Side-chain swaps in a minibinder against a Gfo/Idh/MocA family oxidoreductase

The target is a Gfo/Idh/MocA family oxidoreductase from Bacillota.

Target sequence: MEVIIMNVGFIGAGKVGCSFGKYFQEHKIQVTGFYSKSEDSSLAASNFTSSKQYLNLRELVDENDTIFITTPDGQIQEVWQKIKNYQIKNKLICHCSGAISSDIFSNIQDYGAYGYSVHPMFSISDKYNSYKKLKKSFIT

Starting binder sequence: NEEEEEDIEFLRRVMERLGIDPSRLKTEAHYRLIAIELLIGLMEEGDEELAREAVEAVNRILRRRQ

In silico complex, binder last:
Amino acid sequence: MEVIIMNVGFIGAGKVGCSFGKYFQEHKIQVTGFYSKSEDSSLAASNFTSSKQYLNLRELVDENDTIFITTPDGQIQEVWQKIKNYQIKNKLICHCSGAISSDIFSNIQDYGAYGYSVHPMFSISDKYNSYKKLKKSFIT
Amino acid sequence: NEEEEEDIEFLRRVMERLGIDPSRLKTEAHYRLIAIELLIGLMEEGDEELAREAVEAVNRILRRRQ
């Protein structure tokens, strides 16, 4: 039995989060679940990925070594301001905005965490078909 | 051990292919970050099998260090 060590929790349960969640599952990364202010969205995402619906943001952060923020750009700073006060030492904190650098995670080094900004060059169309489109190559 | 060294060398070669500095492989957090970077970068190149192999190599390294 192969043990998968890497795990990811998603803050944001829209098309982007679901697409990354499915893609990560296909590639030996455990997706533990989704948190969203919209419980309908996080329930749909958790059902789509057969993962946990987190109703408590701190629980999601506590249970994961990697936190992936897929909320709209305008909400990323608010999310960071909340979770930076949790126990995030040695955790990886990611977001998916092409317009925002990982510098939005202000003073992350002081918390002993690591920030990363991801910007894939493919489009997201809907929750159930988007993960297949994540496989499209980027011409470089 | 030899298995871990083989996994690290594989990761370094893939990182070099993508223009990522292989000296970044230091701590467990760096290995997790590199797995995500490689997974996304290789998917953008359309090499899904290599991406899966890279993530599996990181999982093996992290498992051995538990």

Every structure here, and every gain, loss or tie, is computed rather than measured.

1. We begin with R32F, E37I, E56Q and Q66N together, and the variant ranks far worse than the starting design. In that design, binder R32 forms a salt bridge with target D65 and lies against target M6, while binder E37 and E56 rest on target Y116 and K28, respectively. The variant cannot be placed reliably on the target. Phenylalanine cannot make the salt bridge, a plausible cost, but no swap is isolated here.

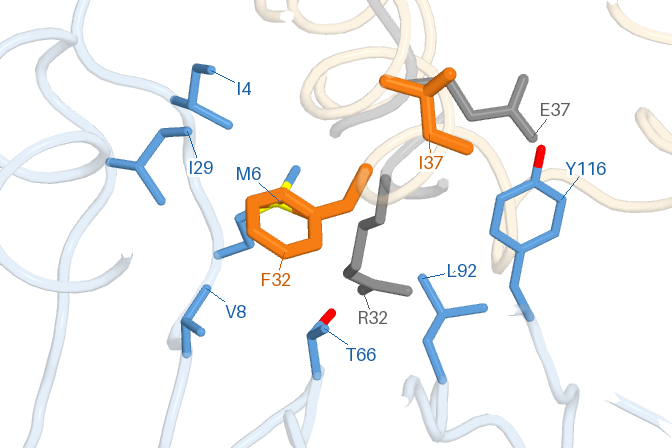
R32F and E37I near target M6, T66, L92 and Y116, with old side chains in gray, new ones in orange and target residues in blue. In every panel, a dashed line is a polar contact in that particular model; some don't hold up in repeat predictions, and the text doesn't count them.

2. Next is N59K, in the binder's third helix. Predicted affinity increases. The asparagine hydrogen-bonds to the target backbone at I5, M6 and K28; lysine keeps the K28 bond and leans against I5. Elsewhere, binder R32 gains a bond to the backbone of target I5, and binder E56 no longer sits near the like-charged target E2, either of which may contribute. N59K is carried forward in the running best.

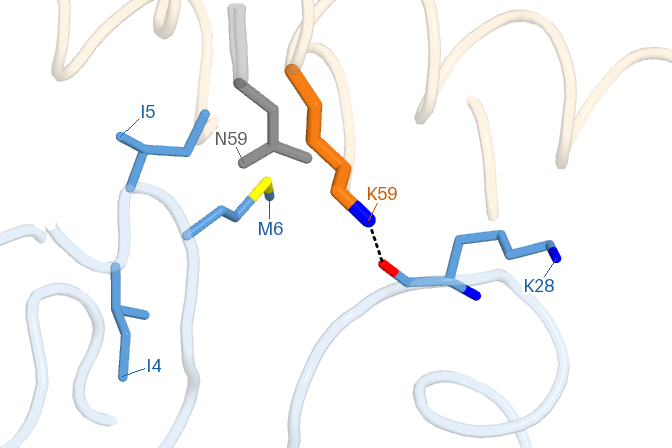
N59K beside target I4, I5, M6 and K28.

3. With E44S, in the second helix, the variant is predicted to bind worse. Glutamate touches target M121 and hydrogen-bonds to its backbone, whereas serine meets target F138 instead. The short side chain probably cannot supply the same bond. We keep E44.

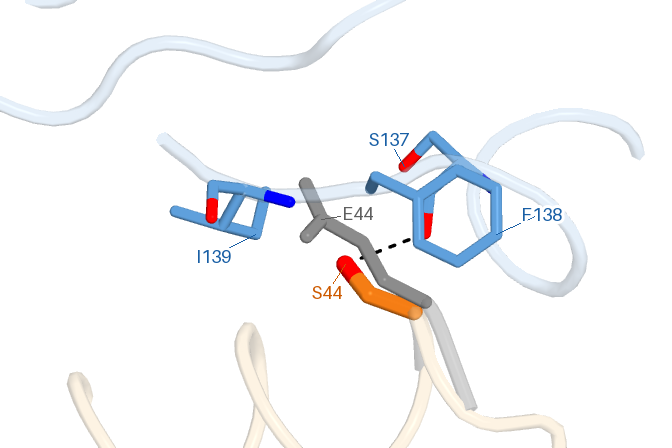
E44S near target S137, F138 and I139, with the old binder laid onto the new pose.

4. Now take K26T, I40L, M43G and E48D, which together rank better. At binder position 40, isoleucine contacts target V118, while leucine also reaches the rings of target F20 and Y23. Binder D48 preserves the hydrogen bond to target H27 and adds a salt bridge to target K127. Glycine 43 gives up most of the methionine's contact with target Y23, and binder position 26 has no lasting contact either way. Fuller hydrophobic packing and the new charge pair are plausible contributors, though we cannot divide the credit. All four swaps enter the running best.

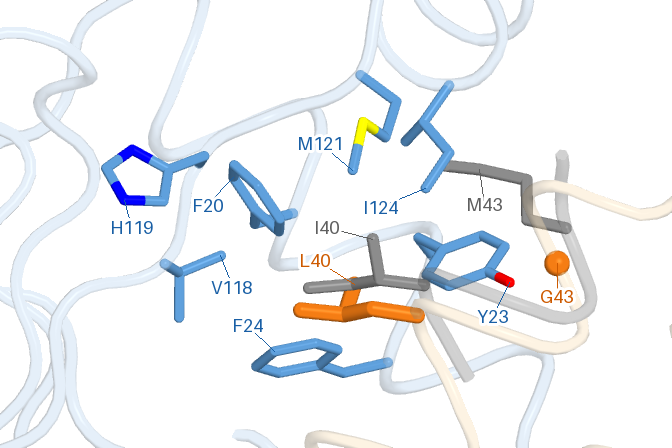
I40L and M43G among target F20, Y23, F24 and V118.

5. The combination L33V, L40W, K59V and L62F sharply decreases predicted affinity. Binder V33 still meets target L92 and Y116, and W40 reaches target F20, F24, V118 and I124 but leaves Y23. Valine 59 loses the hydrogen bond to the backbone of target K28, and phenylalanine 62 comes away from target I5. Extra hydrophobic bulk apparently does not make up for these losses, and the variant is set aside.

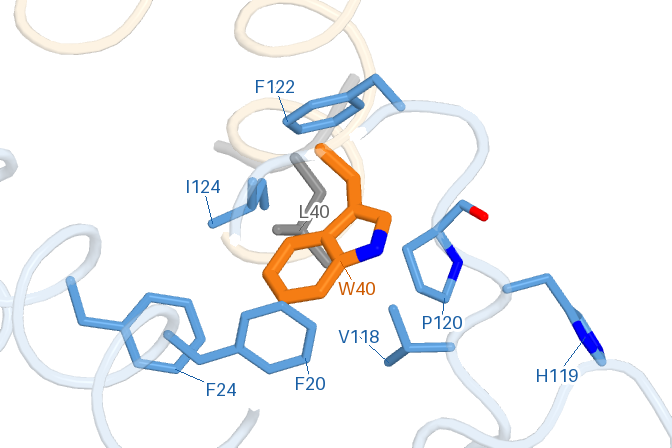
L40W among target F20, F24, V118 and I124.

6. This variant carries A35P, E37R, L39V and V55A, and it ranks far worse. The binder shifts: position 35 only grazes target M6, position 37 leaves target Y116, and position 55 lets go of target K28 and I29. Proline within a helix removes a backbone hydrogen bond and may distort it, but the other swaps could matter as much.

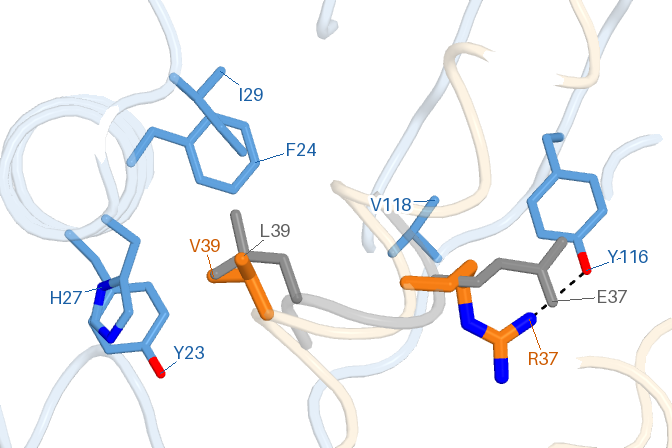
L39V and E37R with target Y23, F24, H27 and Y116.

7. E44S returns, now on the current running best, and predicted affinity is about unchanged. Here glutamate touches target M121 without the backbone hydrogen bond, and serine makes no lasting contact. There may simply be less to lose than in variant 3, so the price of a swap can depend on its background. The running best retains E44.

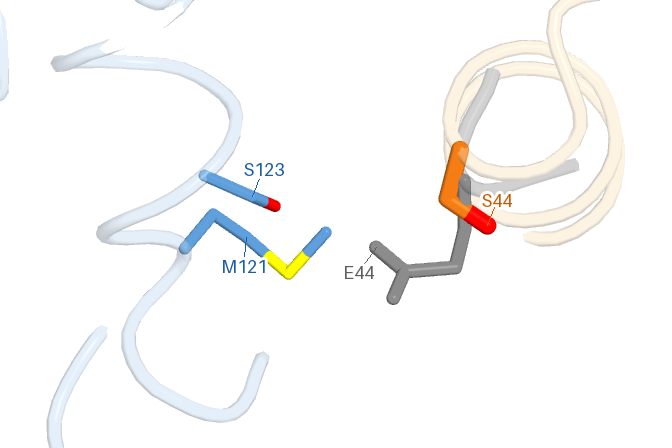
E44S beside target M121 and S123.

8. R52I, in the third helix, ranks about level with the running best. Arginine hydrogen-bonds to the backbone of target E26 and lies along target H27 and K28; isoleucine keeps only the H27 contact. The arginine's extra interactions seem to be worth little, but the swap offers no advantage and is not kept.

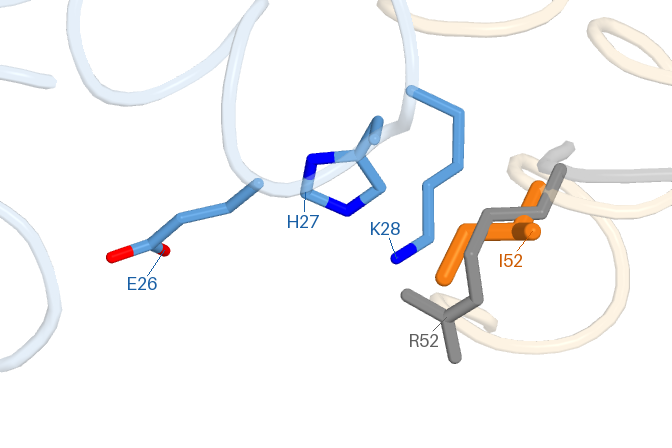
R52I facing target E26, H27 and K28.

9. With E44R, R52L, V55N and L62E, the design is predicted to bind far worse. Binder position 44 trades contact with target M121 for a backbone hydrogen bond to target S123, and L52 holds only target H27. Asparagine 55 loses target K28 and I29, and glutamate 62 loses target I5. Polar groups are likely poor partners for those isoleucines, although this variant separates none of the effects.

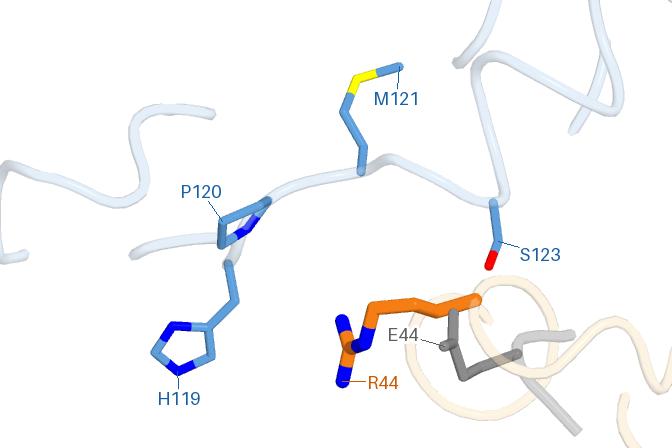
E44R near target H119, P120, M121 and S123.

10. Next come A29N, D48Q, K59R and L62V, and predicted affinity decreases. Binder R59 adds a bond to the backbone of target V3, and V62 still touches target I5. However, binder N29 loses target Y114, and Q48 keeps its hydrogen bond to target H27 but has no charge to pair with target K127. Binder E56 also sits near target E2 again. Together, the losses appear to outweigh the new contacts.

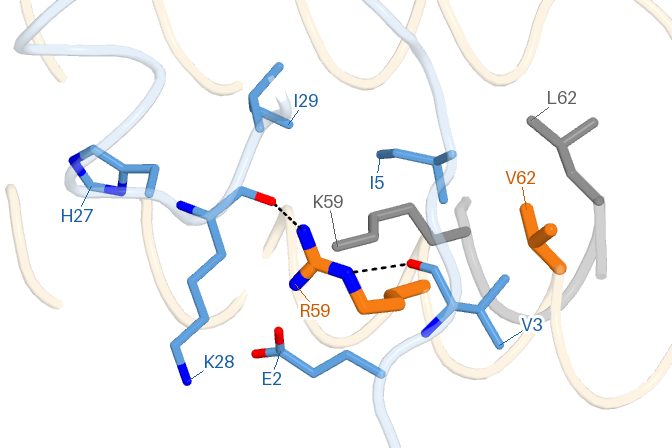
K59R and L62V with target E2, V3, I5 and K28.

11. The single swap E45Q leaves the ranking essentially where it is. Neither side chain has a lasting contact with the target, so removing this charge plausibly matters little. Binder R52 loses its bond to the backbone of target E26, again suggesting that this bond is dispensable. The swap is not carried forward.

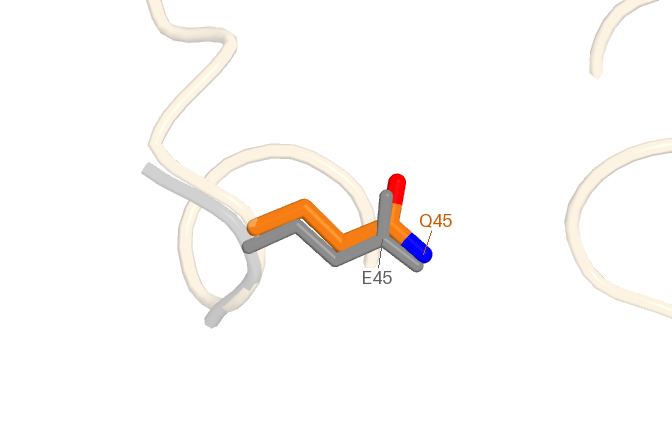
E45Q, with no target residue close enough to be drawn.

12. L39E, in the second helix, is predicted to bind far worse. Leucine sits against target Y23, F24 and H27, with a backbone hydrogen bond to Y23. The glutamate variant yields no trustworthy arrangement of the complex, so we cannot read new contacts. A likely reason is the cost of stripping water from a carboxylate to place it among aromatic rings.

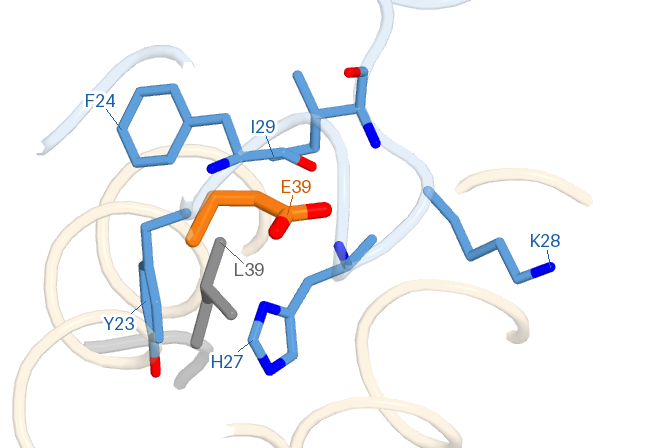
L39E near target Y23, F24, H27 and I29, with the variant laid onto the earlier design's pose.

13. Combining A29T, R32Q, L39F and K59E brings a large decrease in predicted affinity. Binder F39 keeps the leucine's neighbours and adds target I29. But binder Q32 loses both the salt bridge to target D65 and the bond to the backbone of target I5, E59 loses its bond to target K28, and T29 leaves target Y114. The missing polar anchors are reasonable suspects, though the larger ring is not cleared.

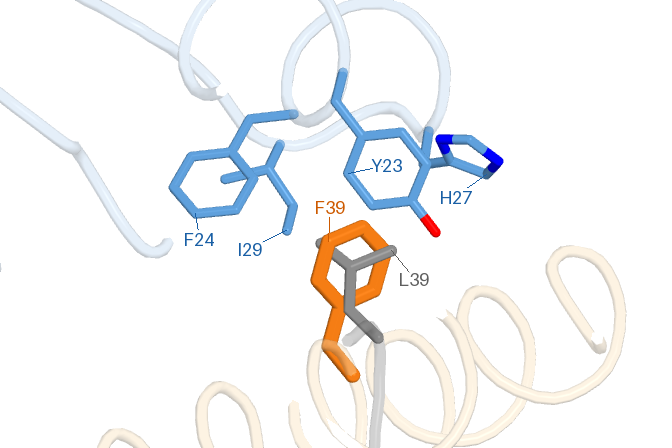
L39F among target Y23, F24, H27 and I29.

14. The variant with R52Y alone ranks worse. Tyrosine retains the bond to the backbone of target E26 and lies against target E26, H27 and K28, so its own contacts do not explain the result. Binder V55 does lose touch with target K28. Perhaps the ring disturbs that neighbouring contact in a way that isoleucine does not.

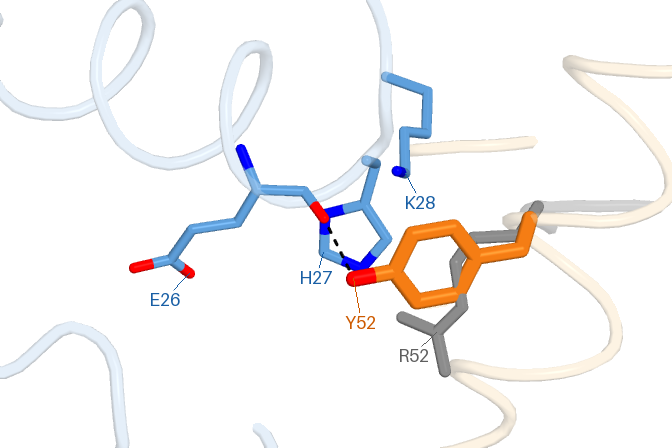
R52Y facing target E26, H27 and K28.

15. Here we have R32V, E44H, D48L and A51F, and the variant is predicted to bind much worse. Its position on the target is too uncertain to interpret. Valine and leucine cannot form the salt bridges that binder R32 and D48 make with target D65 and K127, and phenylalanine adds bulk where alanine just brushes target H27. Any of these could contribute.

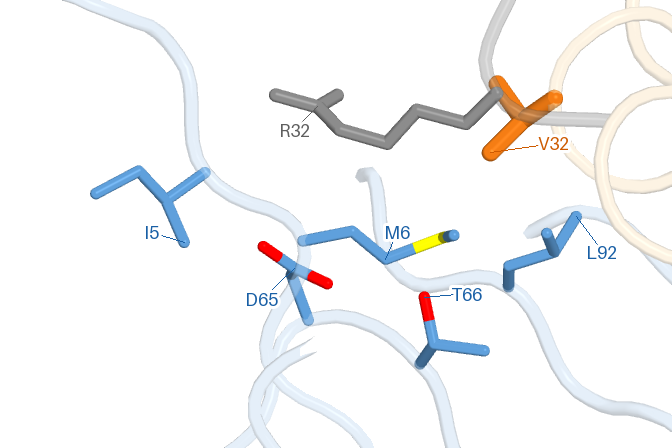
R32V near target I5, M6, D65 and L92.

16. On its own, E37G decreases predicted affinity steeply. Glutamate lies against the ring of target Y116, and glycine hardly reaches it. The binder shifts, and its R52, V55 and E56 all lose contact with target K28. Glycine both removes a side chain and tends to loosen a helix, which may be why the effect spreads to the neighbouring helix.

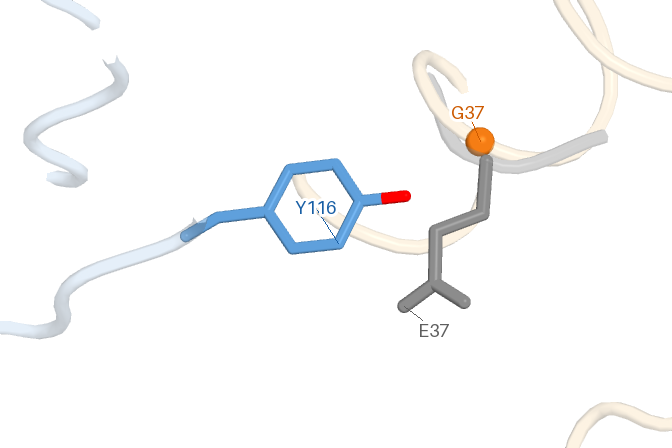
E37G beside target Y116.

17. A29M, R32K, A35S and V55T together rank far worse, and no dependable complex emerges. In the running best, binder A29, A35 and V55 offer small nonpolar surfaces to target Y114, M6 and I29, respectively; the swaps enlarge the first and add hydroxyls to the others. Lysine keeps the charge at binder position 32 but may not span target D65 and the I5 backbone as arginine's branched tip does. We cannot say which change dominates.

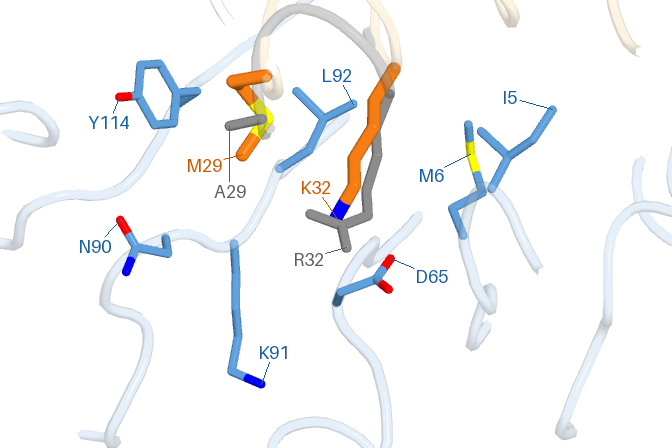
R32K and A29M with target I5, M6, D65 and Y114.

18. With V55S alone, predicted affinity decreases greatly. Valine nestles against target K28 and I29, whereas serine only skims target H27 and I29. The binder moves, its L39 losing target F24 and its D48 fitting less closely against target H27. This suggests that valine's small hydrophobic contact helps seat the whole binder, consistent with the poor ranking of the combinations containing alanine, asparagine or threonine here.

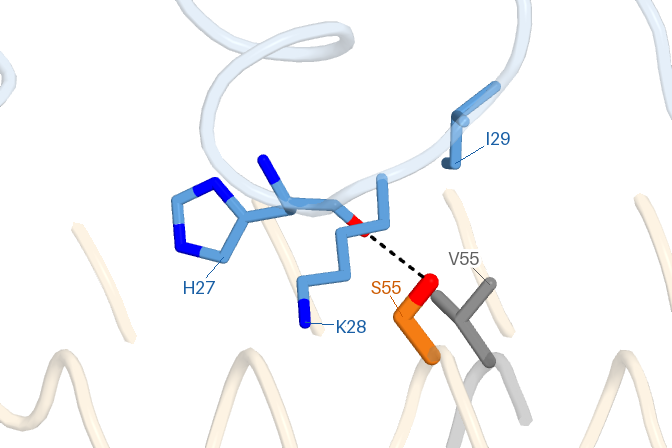
V55S near target H27, K28 and I29.

19. Then we have L39A, which is predicted to bind better. Alanine keeps the backbone hydrogen bond to target Y23 but gives up the leucine's side-chain contacts. Binder I36 and L40 now both reach target F24, and binder E37 gains a hydrogen bond to target Y116. A small, uncharged residue seems to let its neighbours settle closer, without the penalty suspected for glutamate. L39A joins the running best.

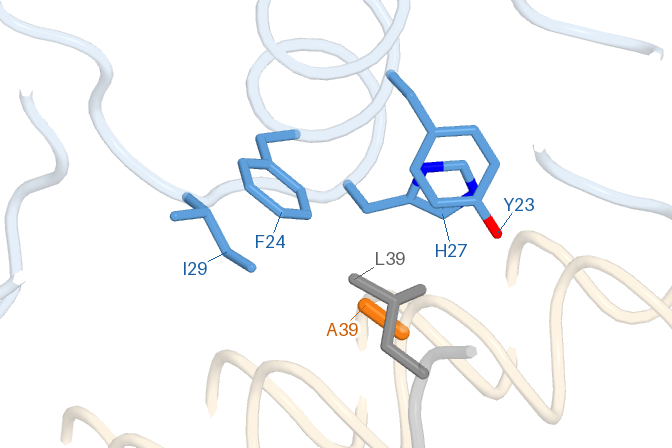
L39A among target Y23, F24, H27 and I29.

The best design overall is variant 19, which carries K26T, L39A, I40L, M43G, E48D and N59K. It ranks far better than the start, and its interface is predicted with confidence.

Final binder sequence: NEEEEEDIEFLRRVMERLGIDPSRLTTEAHYRLIAIELALGLGEEGDDELAREAVEAVKRILRRRQ

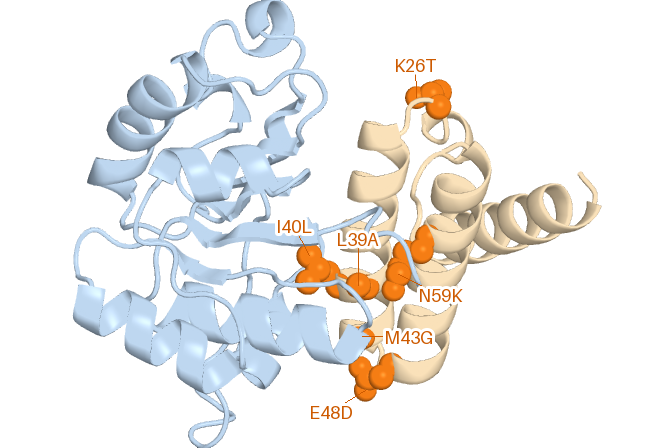
The whole final complex, with the target in pale blue, the binder in pale orange and the side chains that differ from the start as orange spheres.

So what does this target want from a binder? Along the second helix, the predictions favor a mostly nonpolar face: binder L33 against target L92 and Y116, I36 against target M6, F24 and F68, and L40 against target F20, Y23 and F24. Alanines at binder positions 29 and 35 meet target Y114 and M6. Single swaps support alanine over leucine at 39, and glutamate over glycine at 37, beside target Y116. Binder R32 ties target D65 to the I5 backbone, and every variant replacing it ranks far worse, although each carries other swaps too.

On the third helix, the predictions favor valine at 55 against target K28 and I29, and lysine at 59, reaching the target's K28 backbone. Aspartate at 48 hydrogen-bonds to target H27, but like L40 it is supported only as part of a group, and its salt bridge to target K127 is absent from the final model. Binder position 45 tolerates glutamine, position 52 tolerates isoleucine, and serine at 44 depends on the background.

The clearest things to avoid, by these predictions, are a negative charge at binder position 39, glycine at 37, serine at 55 and, less severely, tyrosine at 52. More contact from one side chain is no guarantee of higher predicted affinity: on this surface, a smaller residue can rank better, apparently by letting its neighbours fit.